Side-chain swaps in a minibinder directed at a CRM domain-containing protein

The target was a CRM domain-containing protein from Verrucomicrobiota.

Target sequence: MEPLTPSQKRALKSRAQRMEATLKLGRQGASEAFCCQLKEALSQHQLVKVRFVEFKDERKSMARHLADSVGCHLVTVVGHVAVFFQPAPLSDAQASGEESSELMA

Starting sequence of the 92-residue binder: PFAGLENFPPGERRRRLMMLKRMNHRVIQGILMIMHEVRKLIRALKESGRMTPELERRLQEILRMLKQALRMARRFRRQLRRRLEAMRRAAQ

The predicted pose of the binder on its target:
């Protein structure tokens, strides 16, 4: 998975500002179920905002863990939200994206 | 952690690597949850006025140890990804 350029990050951050959070991260943290929910949301919307109800002190570390577990980009962490991005449906992308799906099994 | 893996058929090797990958995810999640609880404890002790310099030093050392464990667990995750990728390429 190629890293995002600064220009791509800026554009994604701008789009994310107007979004409502799609998912909420609660006391169970980066559970396998939550990672599956995040994967599904990314497959449908490509850009997903997650609100941290818990883990406020560890939100950057937890957000990094979520991105690594799912195999997506962590765009930004601002306040108590994190923004994730995954380009185009993964079926044709191949490589590390598909292996991220296996991480959840 | 990878010792003896080459003694298994490719399908079995993949299954064992996936098991290690799931365990690694749970380990990282657990470390983050413990760090969260330790930071909550530090805040509570400071707010109640019960924090002492010695206790704070001990709790900060625990956080440093957890951060190191987190780095190690993340390094292991990268190794797992590399091995699974290598198996995928070899199967092509």
């Amino acid at each position: 998975m190629e890293p995002l350029t600064p220009s791509q990050k800026r554009a994604l951050k701008s789009r994310a500002q107007r979004m409502e959070a799609t998912l909420k991260l609660g006391r169970q943290g980066a559970s396998e179920a939550f990672c599956c929910q995040l994967k599904e949301a990314l497959s449908q919307h490509q850009l997903v905002k997650v609100r941290f109800v818990e883990f406020k002190d560890e939100r950057k570390s937890m957000a990094r863990h979520l991105a690594d577990s799912v195999g997506c980009h962590l765009v930004t962490v601002v306040g108590h939200v994190a923004v994730f991005f995954q380009p185009a449906p993964l079926s044709d992308a191949q490589a590390s994206g598909e292996e991220s799906s296996e991480l959840m099994a | 952690p990878f010792a003896g893996l080459e003694n298994f058929p490719p399908g079995e090797r993949r299954r064992r690597l996936m098991m290690l990958k799931r365990m690694n995810h749970r380990v990282i999640q657990g470390i983050l949850m413990i760090m969260h609880e330790v930071r909550k404890l530090i805040r509570a002790l400071k707010e109640s006025g019960r924090m002492t310099p010695e206790l704070e030093r001990r709790l900060q050392e625990i956080l440093r140890m957890l951060k190191q464990a987190l780095r190690m667990a993340r390094r292991f995750r990268r190794q797992l990804r590399r091995r699974l990728e290598a198996m995928r390429r070899a199967a092509q």

All structures described here were modelled, and every effect on binding should be read as a prediction drawn from them, not as a measurement.

The first variant combined p.Lys21Arg and p.Leu32Val in the binder's first helix, and it ranked far lower than the starting design. Lys21 had made no lasting contact with the target, whereas Leu32 had rested against Ser61, Met62 and His65 on a target helix. The variant could not be placed on the target with confidence, so no new contacts could be read. The shorter valine may have left that surface poorly filled, although the two swaps were not separated. The starting design remained the parent sequence.

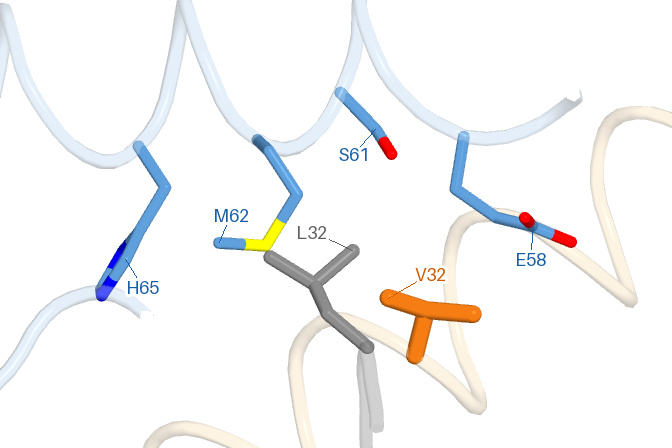
The p.Leu32Val swap near target Glu58, Ser61, Met62 and His65, with the old side chain in gray, the new one in orange and target residues in blue. Here and below, any dashes link polar atoms that lie close in one sampled model; the text goes by what most predictions agree on, which may be fewer bonds.

With p.Gln29Asn and p.His36Asn, the modelled interface improved greatly. Binder Asn29, one methylene shorter than glutamine, preserved the hydrogen bonds to the backbone of target Gln28 and Ala30. Binder His36 had simply leaned on target Phe55; Asn36 kept that contact and added hydrogen bonds to Glu54 and the Phe55 backbone. Nearby, binder Met33 reached target Gln28, and binder Glu37 paired with target Arg27. Compact amides, which both donate and accept hydrogen bonds, appeared to suit these target loops, though neither swap could be credited alone. This variant became the parent sequence.

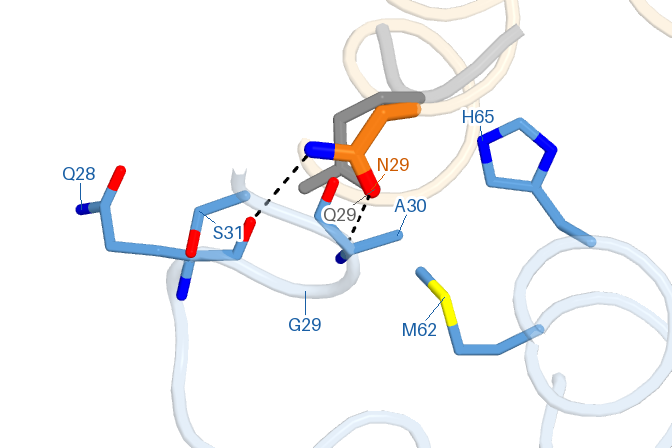
The p.Gln29Asn swap beside target Gln28, Gly29, Ala30 and Ser31.

The swap p.Glu37Gln left the ranking essentially unchanged. Binder Glu37 had formed a salt bridge with target Arg27 but had also lain near the like charge of target Glu54, and the neutral glutamine engaged neither. Losing an attraction and a repulsion together may have balanced out. The parent sequence was retained.

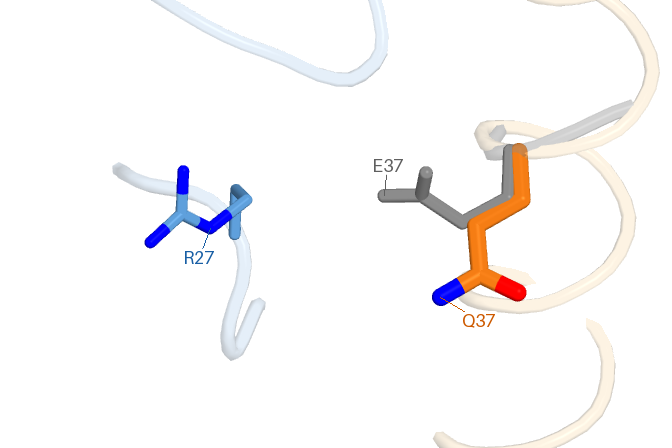
The p.Glu37Gln swap, shown with target Arg27.

A variant bearing p.Arg77Phe and p.Arg78Leu, both in the second helix, came out ahead in the prediction. Binder Phe77 lay against target Asp68, as the arginine had, and position 78 had no persistent contact before or after. The differences arose elsewhere: binder Arg74 exchanged a hydrogen bond to target Ser61 for a salt bridge with Asp68, and binder Leu32 gained contact with target Phe55. Thinning a cluster of arginines may have let the helix settle differently, but the share of each swap was unknown. Both were carried into the new parent sequence.

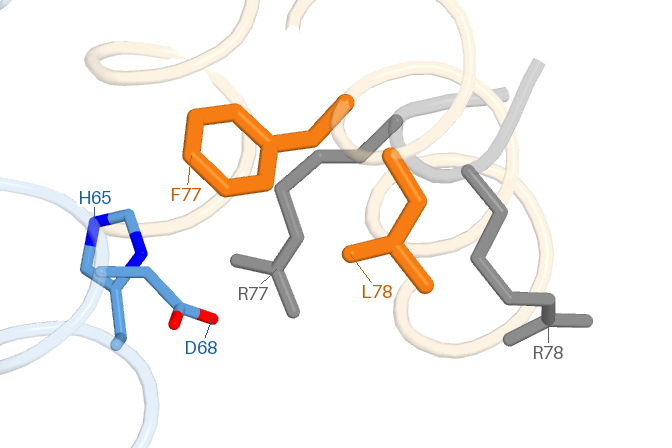
The p.Arg77Phe and p.Arg78Leu swaps, shown with target His65 and Asp68.

Introducing p.Arg74Leu caused the modelled interface to deteriorate sharply. The salt bridge from binder Arg74 to target Asp68 disappeared, and the binder adopted a different pose, with Leu74 against target Glu58, Ser61, Met62 and His65. Much of this was the surface that binder Leu32 had occupied. The result suggested that the charge pair helped hold the helices in register, a role that a nonpolar side chain could not fill. The swap was discarded.

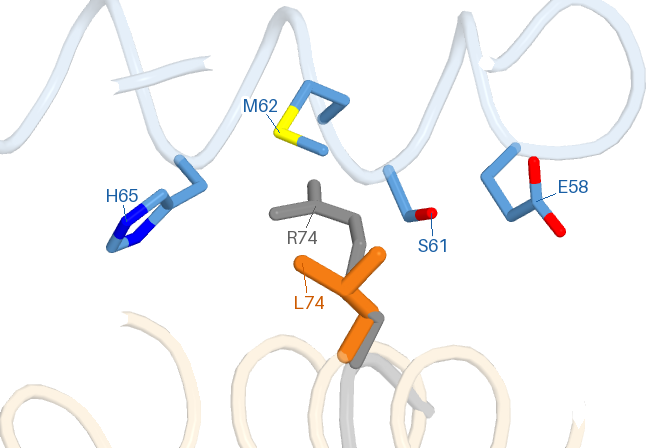
The p.Arg74Leu swap with target Glu58, Ser61, Met62 and His65, the old binder being overlaid on the new pose.

Together, p.Asn29His and p.Leu32Phe ranked about level with the parent sequence. Binder Phe32 covered target Phe55, Glu58, Met62 and His65, as leucine had, and extended to Ser61. Binder His29 kept the hydrogen bond to the backbone of target Gln28 and touched Ser31, but it lost the bond to Ala30. Its neighbour His25 also lost hydrogen bonds to target Ala30 and His65. Broader packing at one site may have been offset by weaker polar anchoring at the other, and the pair was not adopted.

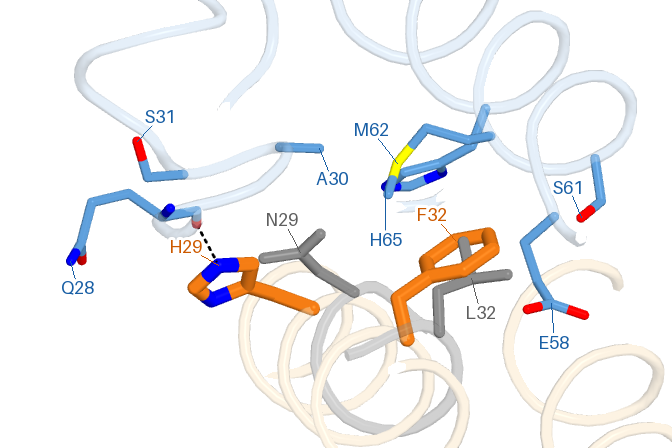
The p.Leu32Phe and p.Asn29His swaps among target Gln28, Ala30, Ser31, Glu58, Ser61, Met62 and His65.

The combination of p.Arg22Gln and p.Asn29Lys fell far behind in the prediction. Binder Arg22 had only grazed Leu103 and Ala105 at the target's C-terminal end, and glutamine held no contact there. Binder Lys29 still touched target Ala30 but made neither of the backbone hydrogen bonds of asparagine, while binder Met33 slipped off target Gln28. Position 29 was the likelier cause, since a long, flexible amine is a poor substitute for a short amide against a loop backbone. The parent sequence stood.

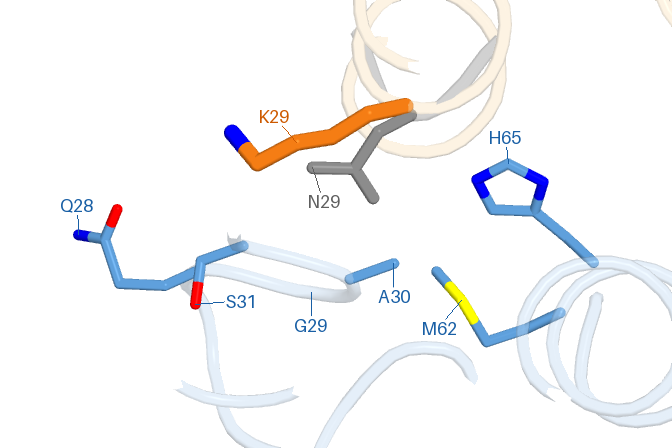
The p.Asn29Lys swap beside target Gln28, Gly29, Ala30 and Ser31.

The next variant, p.Leu70Phe, made no appreciable difference to the ranking. Leu70, in the binder's second helix, had scarcely reached target Ser61, and the larger ring made fuller contact with it. A small polar residue presumably offered little nonpolar surface to bury, and the swap was not kept.

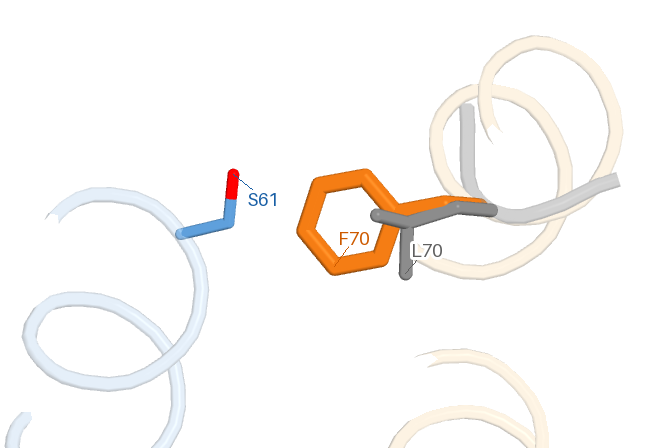
The p.Leu70Phe swap, shown with target Ser61.

For p.Arg88Gln, the prediction stayed about even with the parent sequence. Near the end of the binder's second helix, neither arginine nor glutamine maintained a contact with the target, so the positive charge seemed dispensable in this background. Arg88 was left in place.

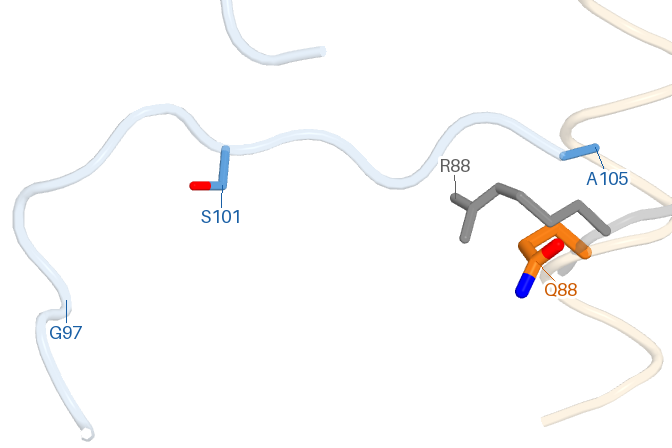
The p.Arg88Gln swap, shown with target Gly97, Ser101 and Ala105.

A variant with p.Leu32Ile and p.Leu70Ile ranked lower. Binder Ile32 still met target Phe55, Met62 and His65 but traded Glu58 for Ser61, and binder Ile70 lost the faint touch of leucine on Ser61. Further away, binder Asn36 lost its hydrogen bonds to target Glu54 and Phe55, and the salt bridge between binder Arg81 and target Asp68 broke. Isoleucine branches close to the backbone, which may have shifted how the helices sat, though the responsible position was not established. Neither swap was carried forward.

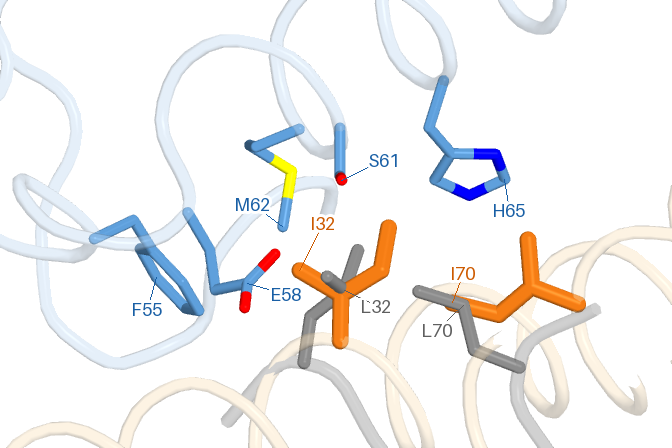
The p.Leu32Ile and p.Leu70Ile swaps with target Phe55, Glu58, Ser61, Met62 and His65.

The modelled interface deteriorated with p.Lys21Pro and p.Arg74Met. Binder position 21 stayed clear of the target, while Met74 lay against target Arg64 and could not reproduce the salt bridge to Asp68. A new salt bridge from binder Arg39 to target Asp57 evidently did not compensate. The result agreed with that for leucine at position 74, although a proline within the first helix could also have contributed by disrupting its backbone hydrogen bonding. The parent sequence was kept.

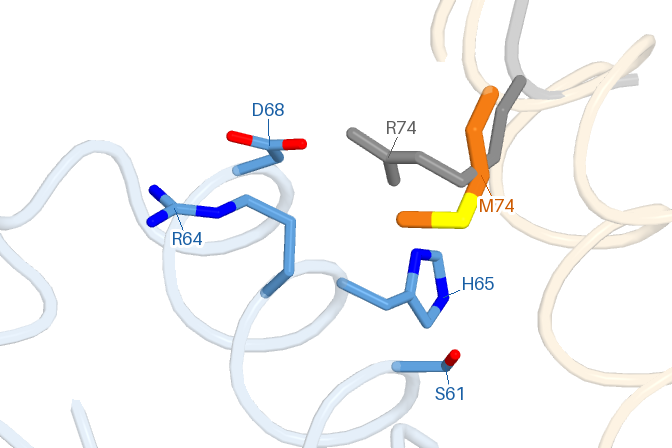
The p.Arg74Met swap among target Ser61, Arg64, His65 and Asp68.

The variant carrying p.Leu20Phe and p.Arg88Leu came out behind the parent sequence. Neither binder position held a contact with the target before or after the swaps, and the only other change was an added backbone hydrogen bond from binder His25 to target His65. The contacts did not explain the decline, and both swaps were dropped.

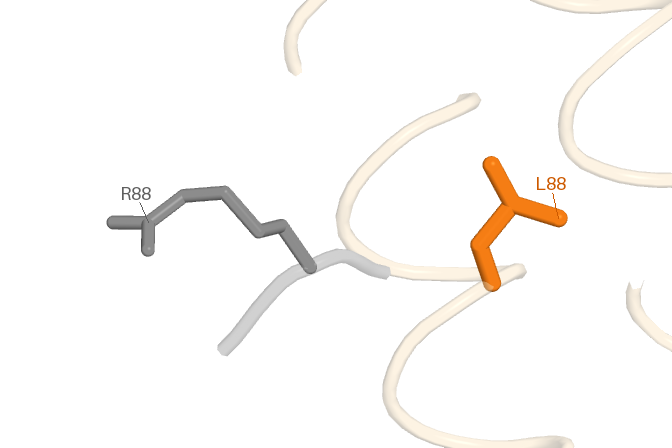
The p.Arg88Leu swap with the old binder overlaid on the new pose, no target residue being near enough to draw.

Pairing p.Asn29Asp with p.Asn36His produced a variant that ranked far lower. Binder Asp29 kept a hydrogen bond to the backbone of target Ala30 but lost the one to Gln28, plausibly because a carboxylate lacks the donor group of an amide. Binder His36 retained the hydrogen bonds to target Glu54 and Phe55, although binder Leu32 lost contact with Phe55. These changes pointed more towards position 29, without excluding a cost from the bulkier histidine. Both asparagines remained in the parent sequence.

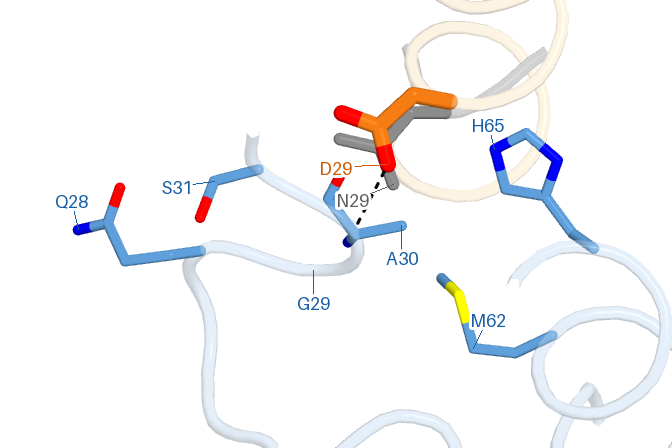
The p.Asn29Asp swap beside target Gln28, Gly29, Ala30 and Ser31.

With p.Arg22Phe and p.Glu37Asp, the ranking hardly moved. Binder Phe22 settled against target Glu32 and Ala105, where arginine had only brushed the end of the chain. The shorter binder Asp37 made no lasting contact and avoided the like charge of target Glu54. Both positions appeared to be tolerant and peripheral, and the parent sequence was unchanged.

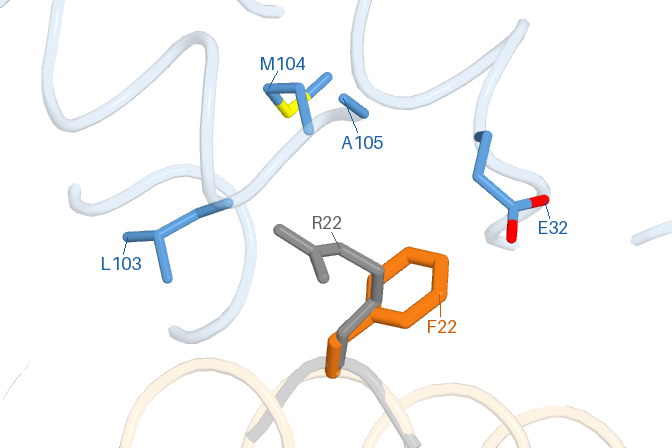
The p.Arg22Phe swap near target Glu32, Leu103, Met104 and Ala105.

On its own, p.Leu32Phe ranked higher than the parent sequence. The binder's new aromatic ring spanned target Phe55, Glu58, Met62 and His65 and added Ser61, probably filling this patch more completely than leucine. Binder Arg74 and Phe77 also closed against target His65, with Arg74 forming a hydrogen bond to it. Because the same swap had brought no gain alongside His29, that histidine had probably cancelled its benefit. The Phe32 variant became the parent sequence.

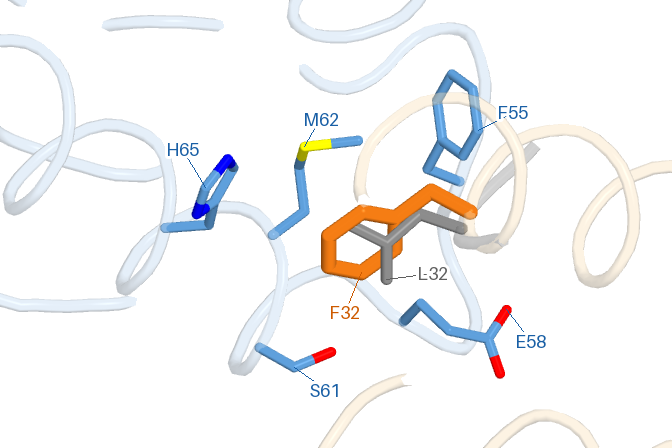
The p.Leu32Phe swap against target Phe55, Glu58, Ser61, Met62 and His65.

When p.Phe32His was combined with p.Arg88His, the variant fell behind in the prediction. Binder His32 formed a hydrogen bond to target Ser61 but no longer reached Glu58, and binder Arg74 lost its hold on target His65. In this parent sequence, Arg88 had formed a salt bridge with target Glu98, which His88 did not keep. A smaller, more polar ring may have been a poorer partner for target Phe55 and Met62, but the loss at position 88 could also have mattered. The variant was set aside.

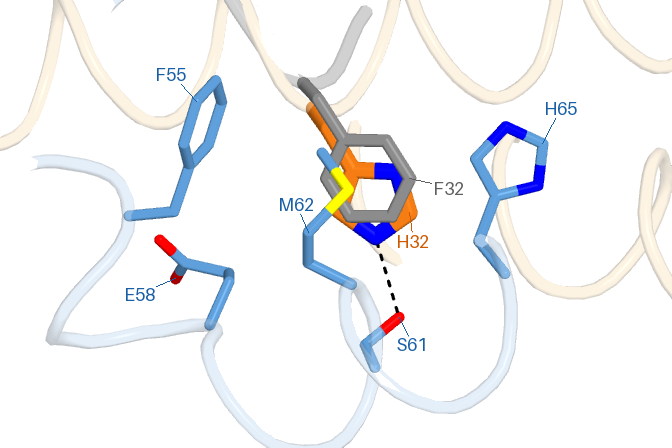
The p.Phe32His swap against target Phe55, Glu58, Ser61, Met62 and His65.

The swap p.Arg81Ala ranked about the same as the parent sequence. Binder Arg81 had lain against target Asp68, forming a salt bridge and a hydrogen bond to its backbone, and alanine gave up all of this. The contacts alone would have suggested a penalty; possibly binder Arg74 already supplied the charge partner that Asp68 needed. The swap was not adopted.

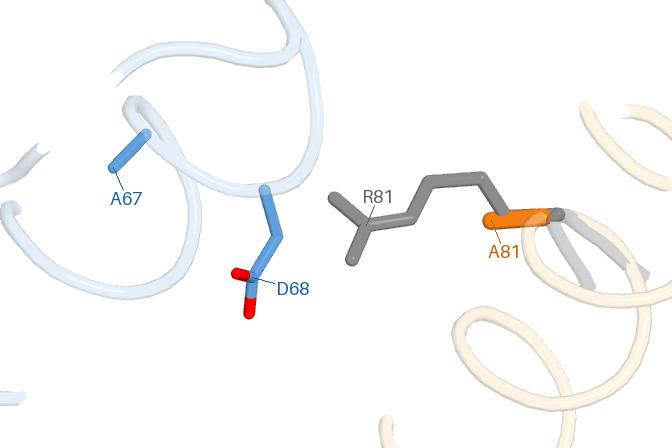
The p.Arg81Ala swap, shown with target Ala67 and Asp68.

The best design overall therefore carried p.Gln29Asn, p.Leu32Phe, p.His36Asn, p.Arg77Phe and p.Arg78Leu. It ranked far higher than the starting design, and its interface was predicted with confidence.

Final binder sequence: PFAGLENFPPGERRRRLMMLKRMNHRVINGIFMIMNEVRKLIRALKESGRMTPELERRLQEILRMLKQALRMARRFFLQLRRRLEAMRRAAQ

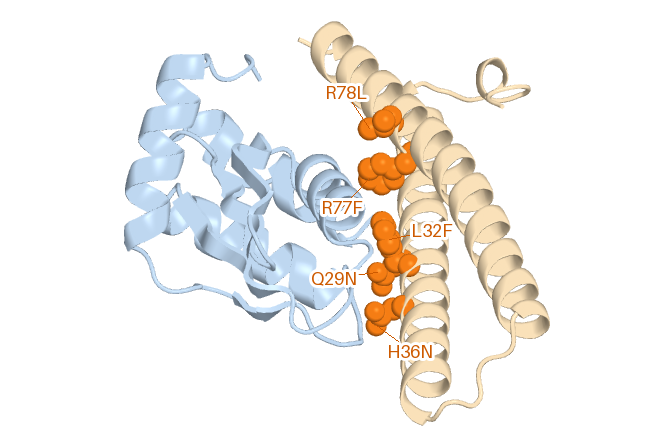
The whole final complex, with the target in pale blue, the binder in pale orange and the side chains that differ from the start as orange spheres.

Taken together, the predictions favored a large, nonpolar aromatic side chain at binder position 32, covering the target patch from Phe55 to His65. They favored short, neutral amides on either side, with Asn29 bonded to the backbone of target Gln28 and Ala30, and Asn36 to target Glu54 and Phe55. On the second helix, they favored arginine at position 74, paired with target Asp68, and the jointly introduced Phe77 and Leu78 beside it. Binder His25, Arg26, Arg39 and Arg43 added polar contacts with target His65, Glu32, Glu58 and Asp57, respectively, but were never varied. Positions 22, 37, 70, 81 and 88 each accepted a swap with little predicted effect.

The clearest change to avoid was a nonpolar replacement for binder Arg74. The predictions also disfavored lysine, aspartate and probably histidine at position 29, and valine, isoleucine or histidine at position 32, although each of these was seen only in company with a second swap.